# Editing a minibinder against a Flavobacterium sensor protein

The target is a putative two-component system sensor protein from Flavobacterium frigoris, possibly just one domain of it. Its binding site combines the exposed edge of a strand with a neighboring helix and the loops around them.

Target sequence: MRYILYETDNKTVFLGKEINYIKNYIELQKLRLNNIENIFINIHGETRNKYMEPLLLISFIENAFKYGTDYKGVAYVKIKITITDAILDF

The starting minibinder, 89 residues long: HNPNTIPVTVRLRILIPSAGVILELEAPMNVPREEFREFIRDTKRNIRVHGRRLGFSDSQIERLKSIAERDLSRSPSVVLDFDEIRREN

Predicted structure:
């Protein structure tokens, strides 16, 4: 969240930075939860030389944990992020 | 399943050609009934904020917001396809 406040003039950010922020957020959530057996995270692909809209992914992932955790602290979260080297025209 | 919650599945699919990224998010959620209206408002706000940053027109953003609200009102599953909306131009 904070890194956006320091980069507000940028239309895009390095994809690796966004992905790393997401990974760190997920690990922090795992430390705070009572049961993580139903958390499934699948991030595939390389981030090198790729840029994307800041905070797009994390805003939805934060909602997934907010609403995917029950009152007993059991999380049911499934996240898949696919990073491809080519644009497929099918 | 807690009967005081509304089960919602959010499926998000965005293609970002400049980055070569396909963003697919599937997030099963249990939204407390008393927070469901706020959840709808937050979803619409996120669509507006990110849609503008992705270069969507105001009319396209309103269509995405309407699709999200309709789906949440009729079904516990929301599918936001930013690529489909972009291609309609």
């Amino acid at each position: 969240m904070r890194y956006i406040l320091y980069e507000t003039d940028n239309k895009t950010v390095f994809l690796g930075k966004e992905i790393n922020y997401i990974k760190n957020y997920i690990e922090l959530q795992k430390l705070r939860l009572n049961n993580i057996e139903n958390i499934f995270i699948n991030i595939h692909g390389e981030t090198r030389n790729k840029y994307m809209e800041p905070l797009l992914l994390i805003s939805f992932i934060e909602n997934a944990f907010k609403y995917g955790t029950d009152y007993k602290g059991v999380a049911y979260v499934k996240i898949k992020i696919t990073i491809t080297d080519a644009i497929l025209d099918f | 399943h807690n009967p005081n919650t509304i089960p919602v599945t959010v499926r998000l699919r965005i293609l970002i050609p400049s980055a070569g990224v396909i963003l697919e998010l599937e997030a099963p959620m249990n939204v407390p009934r008393e927070e469901f209206r706020e959840f709808i408002r937050d979803t619409k706000r996120n669509i507006r904020v990110h849609g503008r940053r992705l270069g969507f027109s105001d009319s396209q953003i309103e269509r995405l917001k309407s699709i999200a609200e309709r789906d949440l009102s009729r079904s516990p599953s929301v599918v936001l396809d930013f690529d489909e909306i972009r291609r309609e131009n």

At the start, the binder's second strand ran alongside the target's strand, while its first helix lay against the target's helix. A script chose the swaps, applying each set to the best design so far. All structures and binding outcomes here were computed, and none was measured.

## L23Q

L23Q scored about level with the starting design and was not kept. The binder's Leu23, on the second strand, had nestled against the target's Leu57 and Ile81. Glutamine kept both contacts, reached Ile61 and hydrogen-bonded to the backbone of Leu57. That bond may have offset the cost of putting a polar group among greasy side chains.

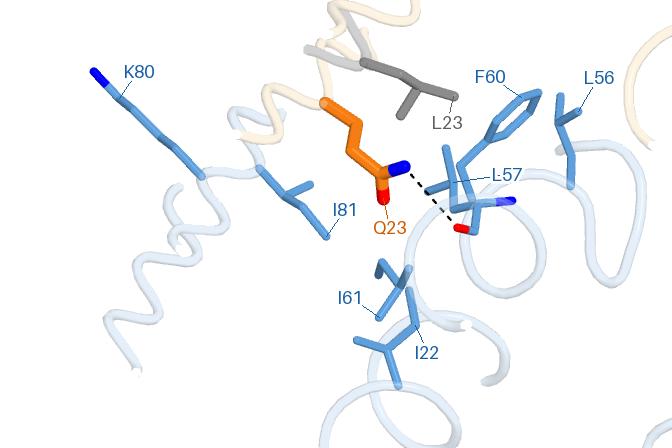
L23Q near the target's Leu57, Ile61 and Ile81, with the old side chain gray, the new one orange and target residues blue. Throughout, dashed lines are the polar contacts of just the one model drawn; a bond that most other predictions lack is treated as absent in the text.

## I16P + A19H

I16P + A19H left the score essentially unchanged. On the binder's first strand, Ile16 had touched the target's Leu56, whereas proline met Met52. Ala19 had only grazed the target, and histidine found no lasting partner. The binder also slid along the target's strand, its Gly20 pairing with Ala86 instead of Thr84. The new alignment brought no net gain, and both swaps were dropped.

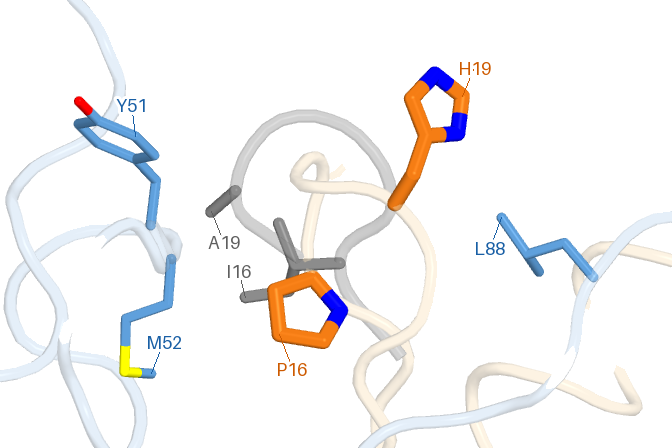
I16P + A19H near the target's Tyr51 and Met52, with the old binder overlaid on the new pose.

## L25R + R53G

The L25R + R53G variant scored below the starting design, and the prediction could not place it reliably. The binder's Leu25 had sat among the target's Phe60, Ile61 and Ile79, while Arg53, on the binder's first helix, had formed a salt bridge with the target's Glu53. Forcing a charge into that hydrophobic patch was a plausible cause, though glycine also removed the bridge and could have loosened the helix.

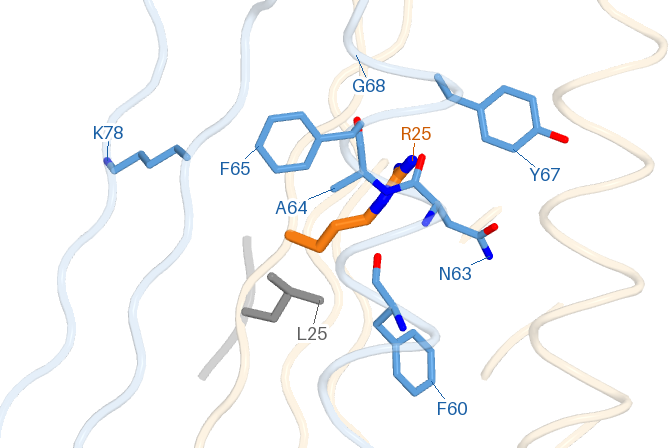
L25R near the target's Phe60 and Ala64, with the variant overlaid on the earlier design's pose.

## A19E + R53K

With A19E + R53K, the score stayed about where it was. The binder's new Glu19 rested against the target's Lys50 and Tyr51 and hydrogen-bonded to the latter's backbone. Its Lys53 still touched the target's Glu53, but without the salt bridge. Either the changes canceled or neither mattered much, and the starting design stayed.

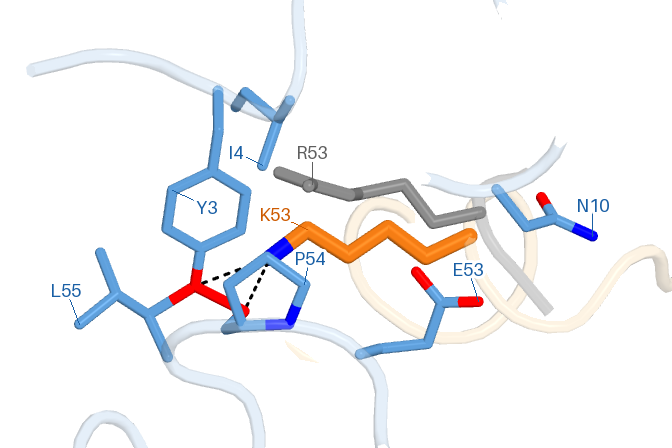
R53K beside the target's Glu53, Pro54 and Leu55.

## G20A + F39I

G20A + F39I scored below the starting design and yielded no trustworthy arrangement of the complex. The binder's Gly20 had paired through its backbone with the target's Thr84, and Phe39, on the binder's first helix, had leaned on the target's Tyr67. Either swap could have disturbed the local fit, but with no new contacts to inspect, the cause remained open.

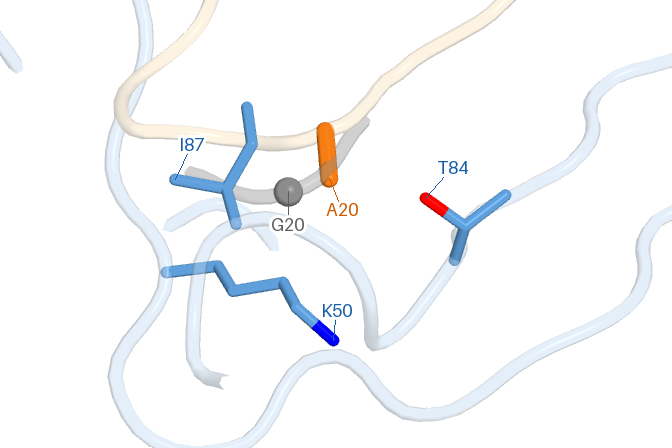
G20A near the target's Lys50 and Thr84.

## E24L + F39V

Pairing E24L with F39V produced a near tie, so neither was carried forward. The binder's Glu24 had only brushed the target's Lys80, while leucine lay against it and paired with its backbone. The binder's Val39 still reached the target's Tyr67, suggesting that this contact did not require an aromatic ring.

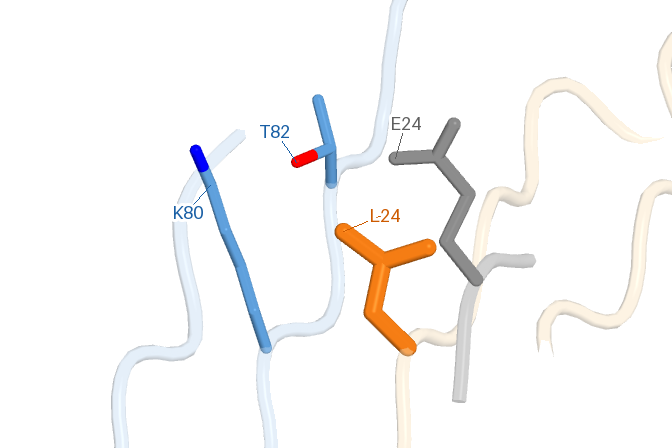
E24L beside the target's Lys80 and Thr82.

## P17L + E26D

P17L + E26D fell below the starting design, with no dependable binding mode. The binder's Pro17, in a loop, and Glu26, on the second strand, had made only glancing contact with the target's Ile87 and Lys78, respectively, so the contacts did not explain the drop. Proline may have shaped the turn, and aspartate is generally a poor strand former.

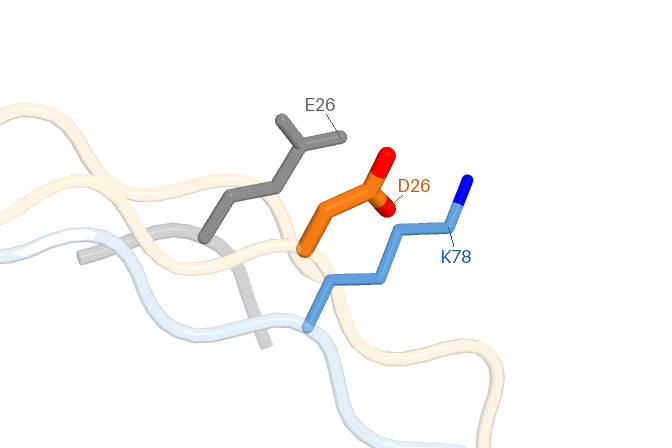
E26D beside the target's Lys78.

## M29V + F39M

The score hardly moved for M29V + F39M, which was set aside. Both binder positions, one on the second strand and one on the first helix, touched the target's Tyr67 before and after. The tyrosine seemed to accept nonpolar neighbors of quite different shapes.

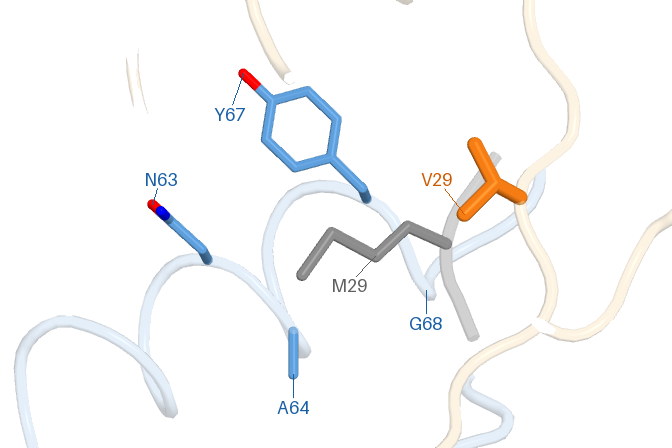
M29V near the target's Ala64, Tyr67 and Gly68.

## N2S

N2S scored on a par with the starting design. Asn2, near the binder's amino terminus, had skimmed the target's Tyr71, and serine made no consistent contact. This position apparently contributed little, and the swap was not retained.

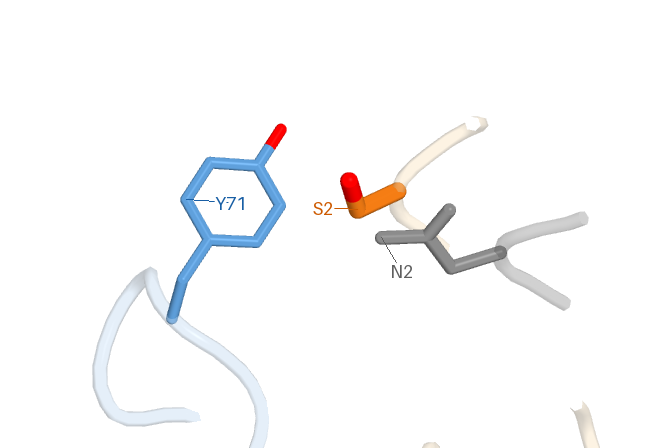
N2S near the target's Tyr71.

## L12F + F39S

L12F + F39S made no appreciable difference to the score. Leu12, on the binder's first strand, had touched the target's Phe60, but the bulkier phenylalanine did not hold that contact. Even a small serine at binder position 39 still met the target's Tyr67. A salt bridge appeared between the binder's Asp42 and the target's Lys66, as it had in several unrelated variants, so it probably reflected small adjustments in the pose. The starting design remained the best so far.

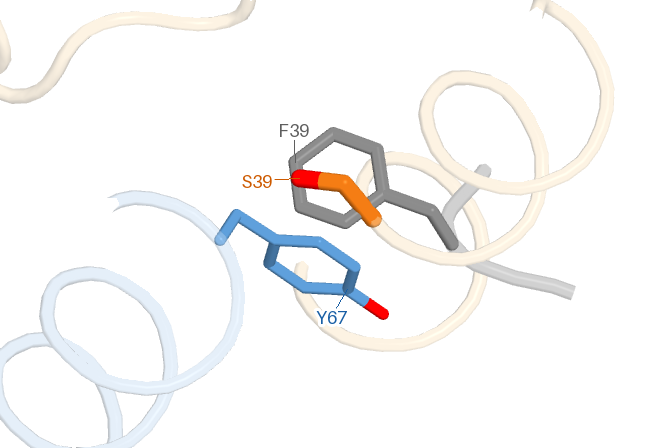
F39S beside the target's Tyr67.

## L25I + P28Y

L25I + P28Y scored far above the starting design and became the best design so far. Binder position 25 moved from the target's Phe60, Ile61 and Ile79 to Leu57 and Ile81. The binder's Pro28 had rested on the target's Tyr76, whereas tyrosine lay against Lys78 and hydrogen-bonded to its backbone. The strand slid too, pairing the binder's Gly20 with the target's Ala86.

Proline lacks a backbone NH, so replacing it may have let the strand pairing extend, and isoleucine's branched side chain generally suits strands. Neither swap was tested alone. A similar slide with I16P + A19H had brought no gain, so the slide by itself was an unlikely explanation.

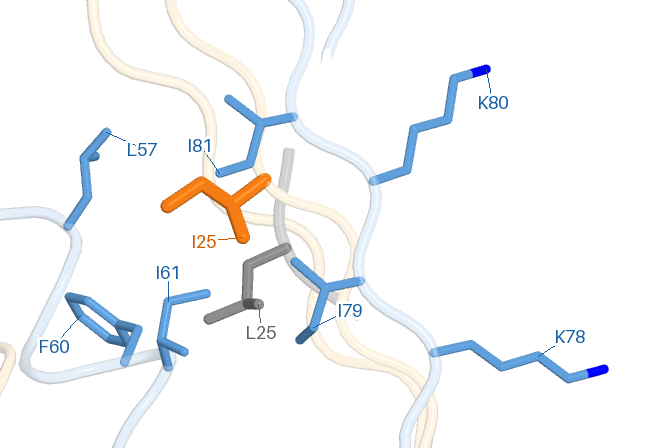
L25I among the target's Leu57, Phe60, Ile61 and Ile81.

## E35Y + D42L

E35Y + D42L scored below the best design so far. Both positions, on the binder's first helix, still touched the target's Tyr67, but leucine gave up Asp42's hydrogen bond to it and salt bridge with Lys66. The binder's Glu38 lost its bridge to that lysine too. Removing two acids near a positive charge may have hurt, as may the bulk of the new tyrosine.

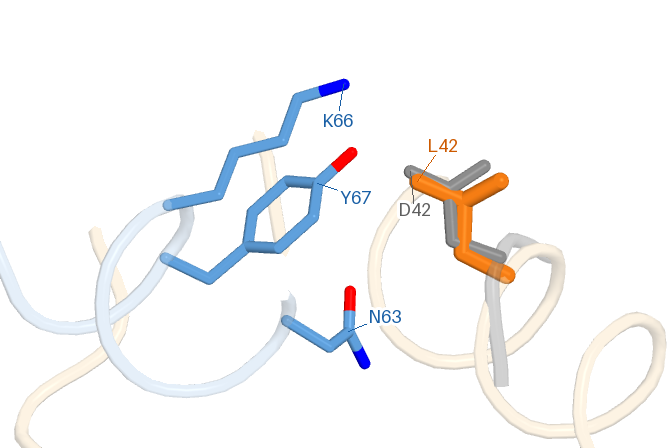
D42L near the target's Asn63, Lys66 and Tyr67.

## S18G + V21I

S18G + V21I scored much like the best design so far and was not adopted. In the binder's loop, glycine lost Ser18's hydrogen bond to the backbone of the target's Tyr51. On the strand, Ile21 kept valine's contacts with the target's Lys50 and Ile83, but not Thr84. The binder's Arg53 regained its bridge to the target's Glu53, perhaps compensating.

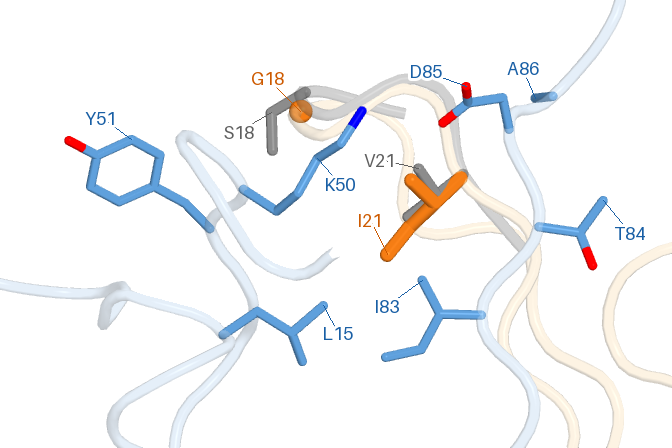
S18G + V21I near the target's Lys50, Tyr51 and Ile83.

## E38N

On its own, E38N neither raised nor lowered the score noticeably, and it was left out. Asparagine on the binder's helix kept a backbone hydrogen bond and side-chain contact with the target's Tyr67, but lost glutamate's second hydrogen bond and its salt bridge to Lys66. That bridge appeared dispensable.

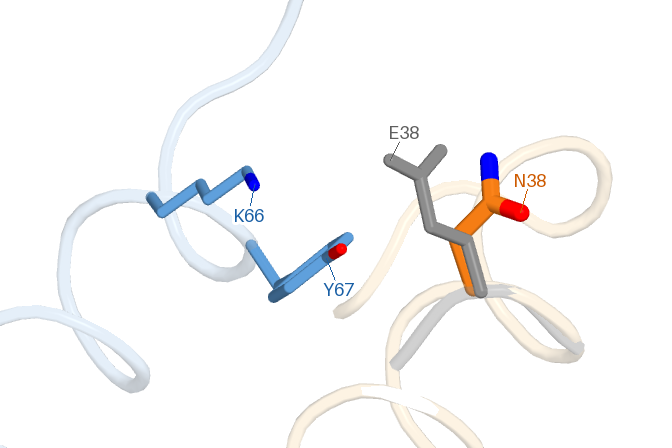
E38N beside the target's Lys66 and Tyr67.

## N30M + D42Y

N30M + D42Y roughly matched the best design so far without replacing it. In the loop after the binder's second strand, Met30 kept asparagine's backbone pairing with the target's Tyr76. The binder's Tyr42 lay against the target's Asn63 and Tyr67, and the bridges from Asp42 and Glu38 to the target's Lys66 vanished. Losing them was therefore not always costly, perhaps because the ring's extra contact made up for it here.

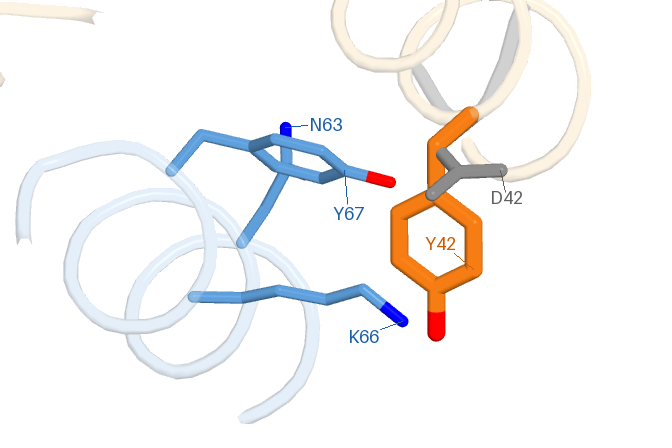
D42Y near the target's Asn63, Lys66 and Tyr67.

## N30D + E35D

Another near tie came from N30D + E35D, and neither swap was kept. The binder's Asp30 preserved the backbone bond and contact with the target's Tyr76, and its Asp35 still touched the target's Tyr67. These conservative swaps left the interface much as it was.

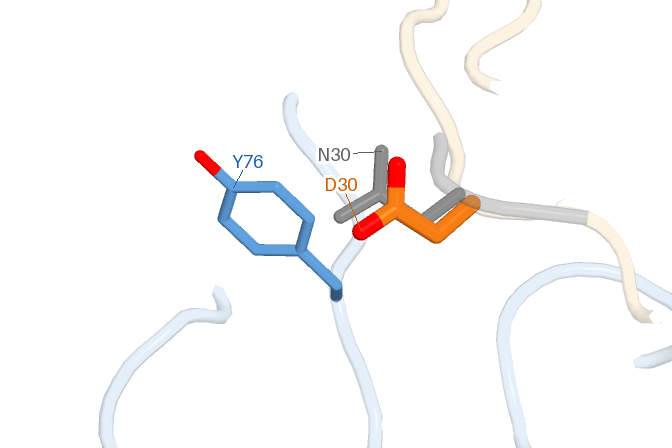
N30D beside the target's Tyr76.

## Y28N + L54Y

Y28N + L54Y came in below the best design so far. The binder's Asn28 kept the backbone bond to the target's Lys78 but lost the ring's contact with it. On the binder's helix, Leu54 had touched the target's Leu56, whereas tyrosine only grazed Glu53. The binder's Asn46 also parted from the target's Phe60. Reduced nonpolar contact was a likely cause, though the two swaps could not be separated.

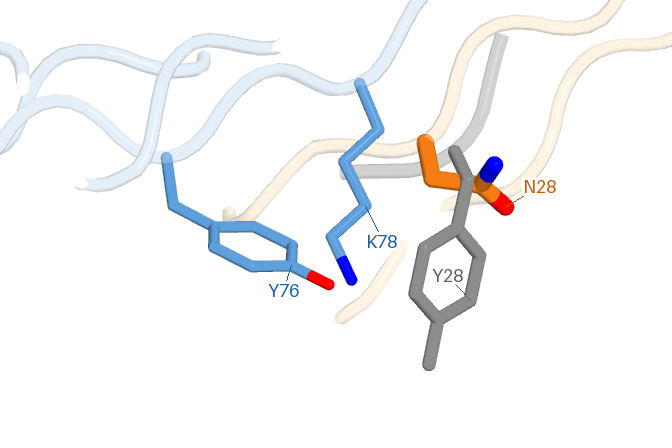
Y28N near the target's Tyr76 and Lys78.

## N30P

N30P scored above the best design so far and took its place. Proline lost the backbone hydrogen bond to the target's Tyr76 but still rested against it, while the binder's Met29 and Asn46 gained contacts with the target's Tyr67 and Ser59, respectively. Methionine and aspartate here had kept that bond without any gain in their variants. Proline's rigidity may have held the loop in a helpful shape.

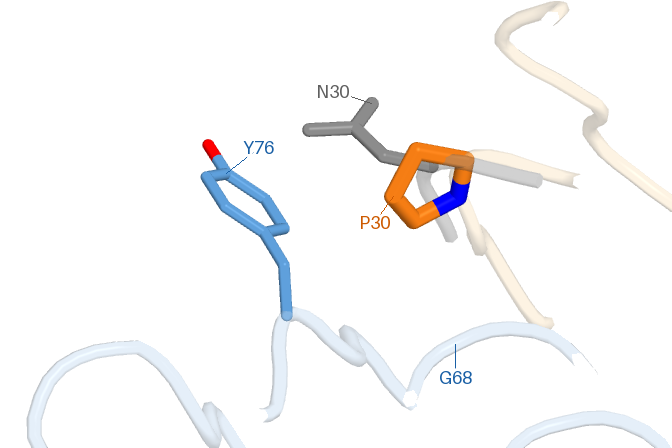
N30P near the target's Gly68 and Tyr76.

## G20S + V21I

Added to the proline design, G20S + V21I scored above it and was kept. The strand slid back, with the binder's Ser20 pairing with the target's Thr84 where glycine had paired with Ala86. The binder's Ile21 left valine's target partners, Lys50, Ile83 and Thr84, for the hydrophobic Leu15, Met52 and Leu57, which plausibly suited it better. V21I had brought no gain alongside S18G, so the benefit may have depended on Ser20 or Pro30. The result also showed that position 20 did not strictly need glycine.

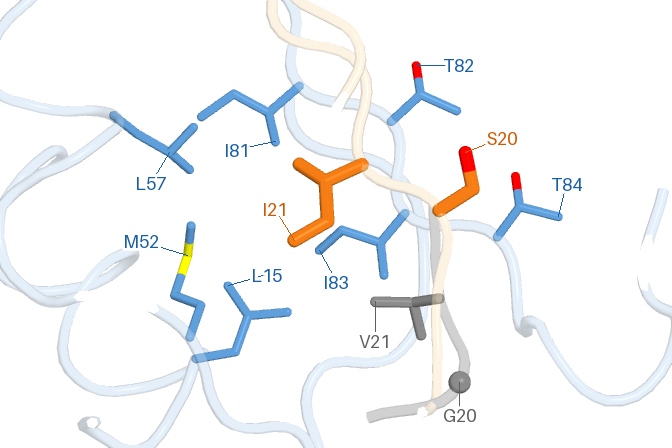
G20S + V21I near the target's Leu15, Met52, Leu57 and Thr84, with the old binder overlaid on the new pose.

## The resulting design

The best design overall carried G20S + V21I + L25I + P28Y + N30P. It scored far above the start, with a confidently predicted interface.

Final sequence: HNPNTIPVTVRLRILIPSASIILEIEAYMPVPREEFREFIRDTKRNIRVHGRRLGFSDSQIERLKSIAERDLSRSPSVVLDFDEIRREN

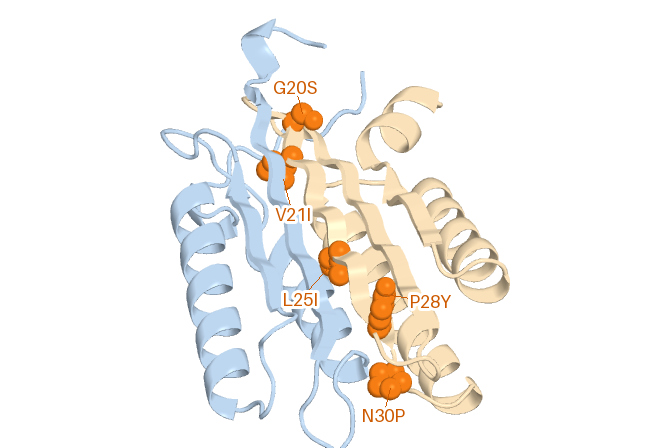
The whole final complex, with the target pale blue, the binder pale orange and side chains that differ from the start as orange spheres.

## What this target wants from a binder

The predictions favor a long, continuous strand pairing. In the final model, binder residues 18, 20, 22, 24, 26 and 28 bonded through their backbones to the target's Ala86, Thr84, Thr82, Lys80, Lys78 and Tyr76, in that order. They favor strand-friendly residues along this stretch, with tyrosine at 28 and proline saved for the loop at 30.

Between those bonds, the favored side chains were hydrophobic. The binder's Ile21 met the target's Leu15, Met52 and Leu57, its Leu23 met Leu57, Ile61 and Ile81, and its Ile25 met Phe60, Ile61 and Ala64. Glutamine was tolerated at 23.

The binder's first helix supplied a more forgiving, partly polar surface. Asp42 engaged the target's Lys66 and Tyr67, Thr43, Asn46 and His50 hydrogen-bonded around the target's Asn63 and Ser59, and Arg53 bridged to its Glu53. Position 39 accepted several sizes, and no single salt bridge emerged as essential.

The predictions argue against putting a charge in the hydrophobic patch at binder position 25, trading away the nonpolar contacts at 28 and 54, or replacing both acids at 35 and 42 with bulky, uncharged residues. G20A + F39I and P17L + E26D are also best avoided. Each of these warnings came from paired swaps, so it applies more firmly to the pair than to either member.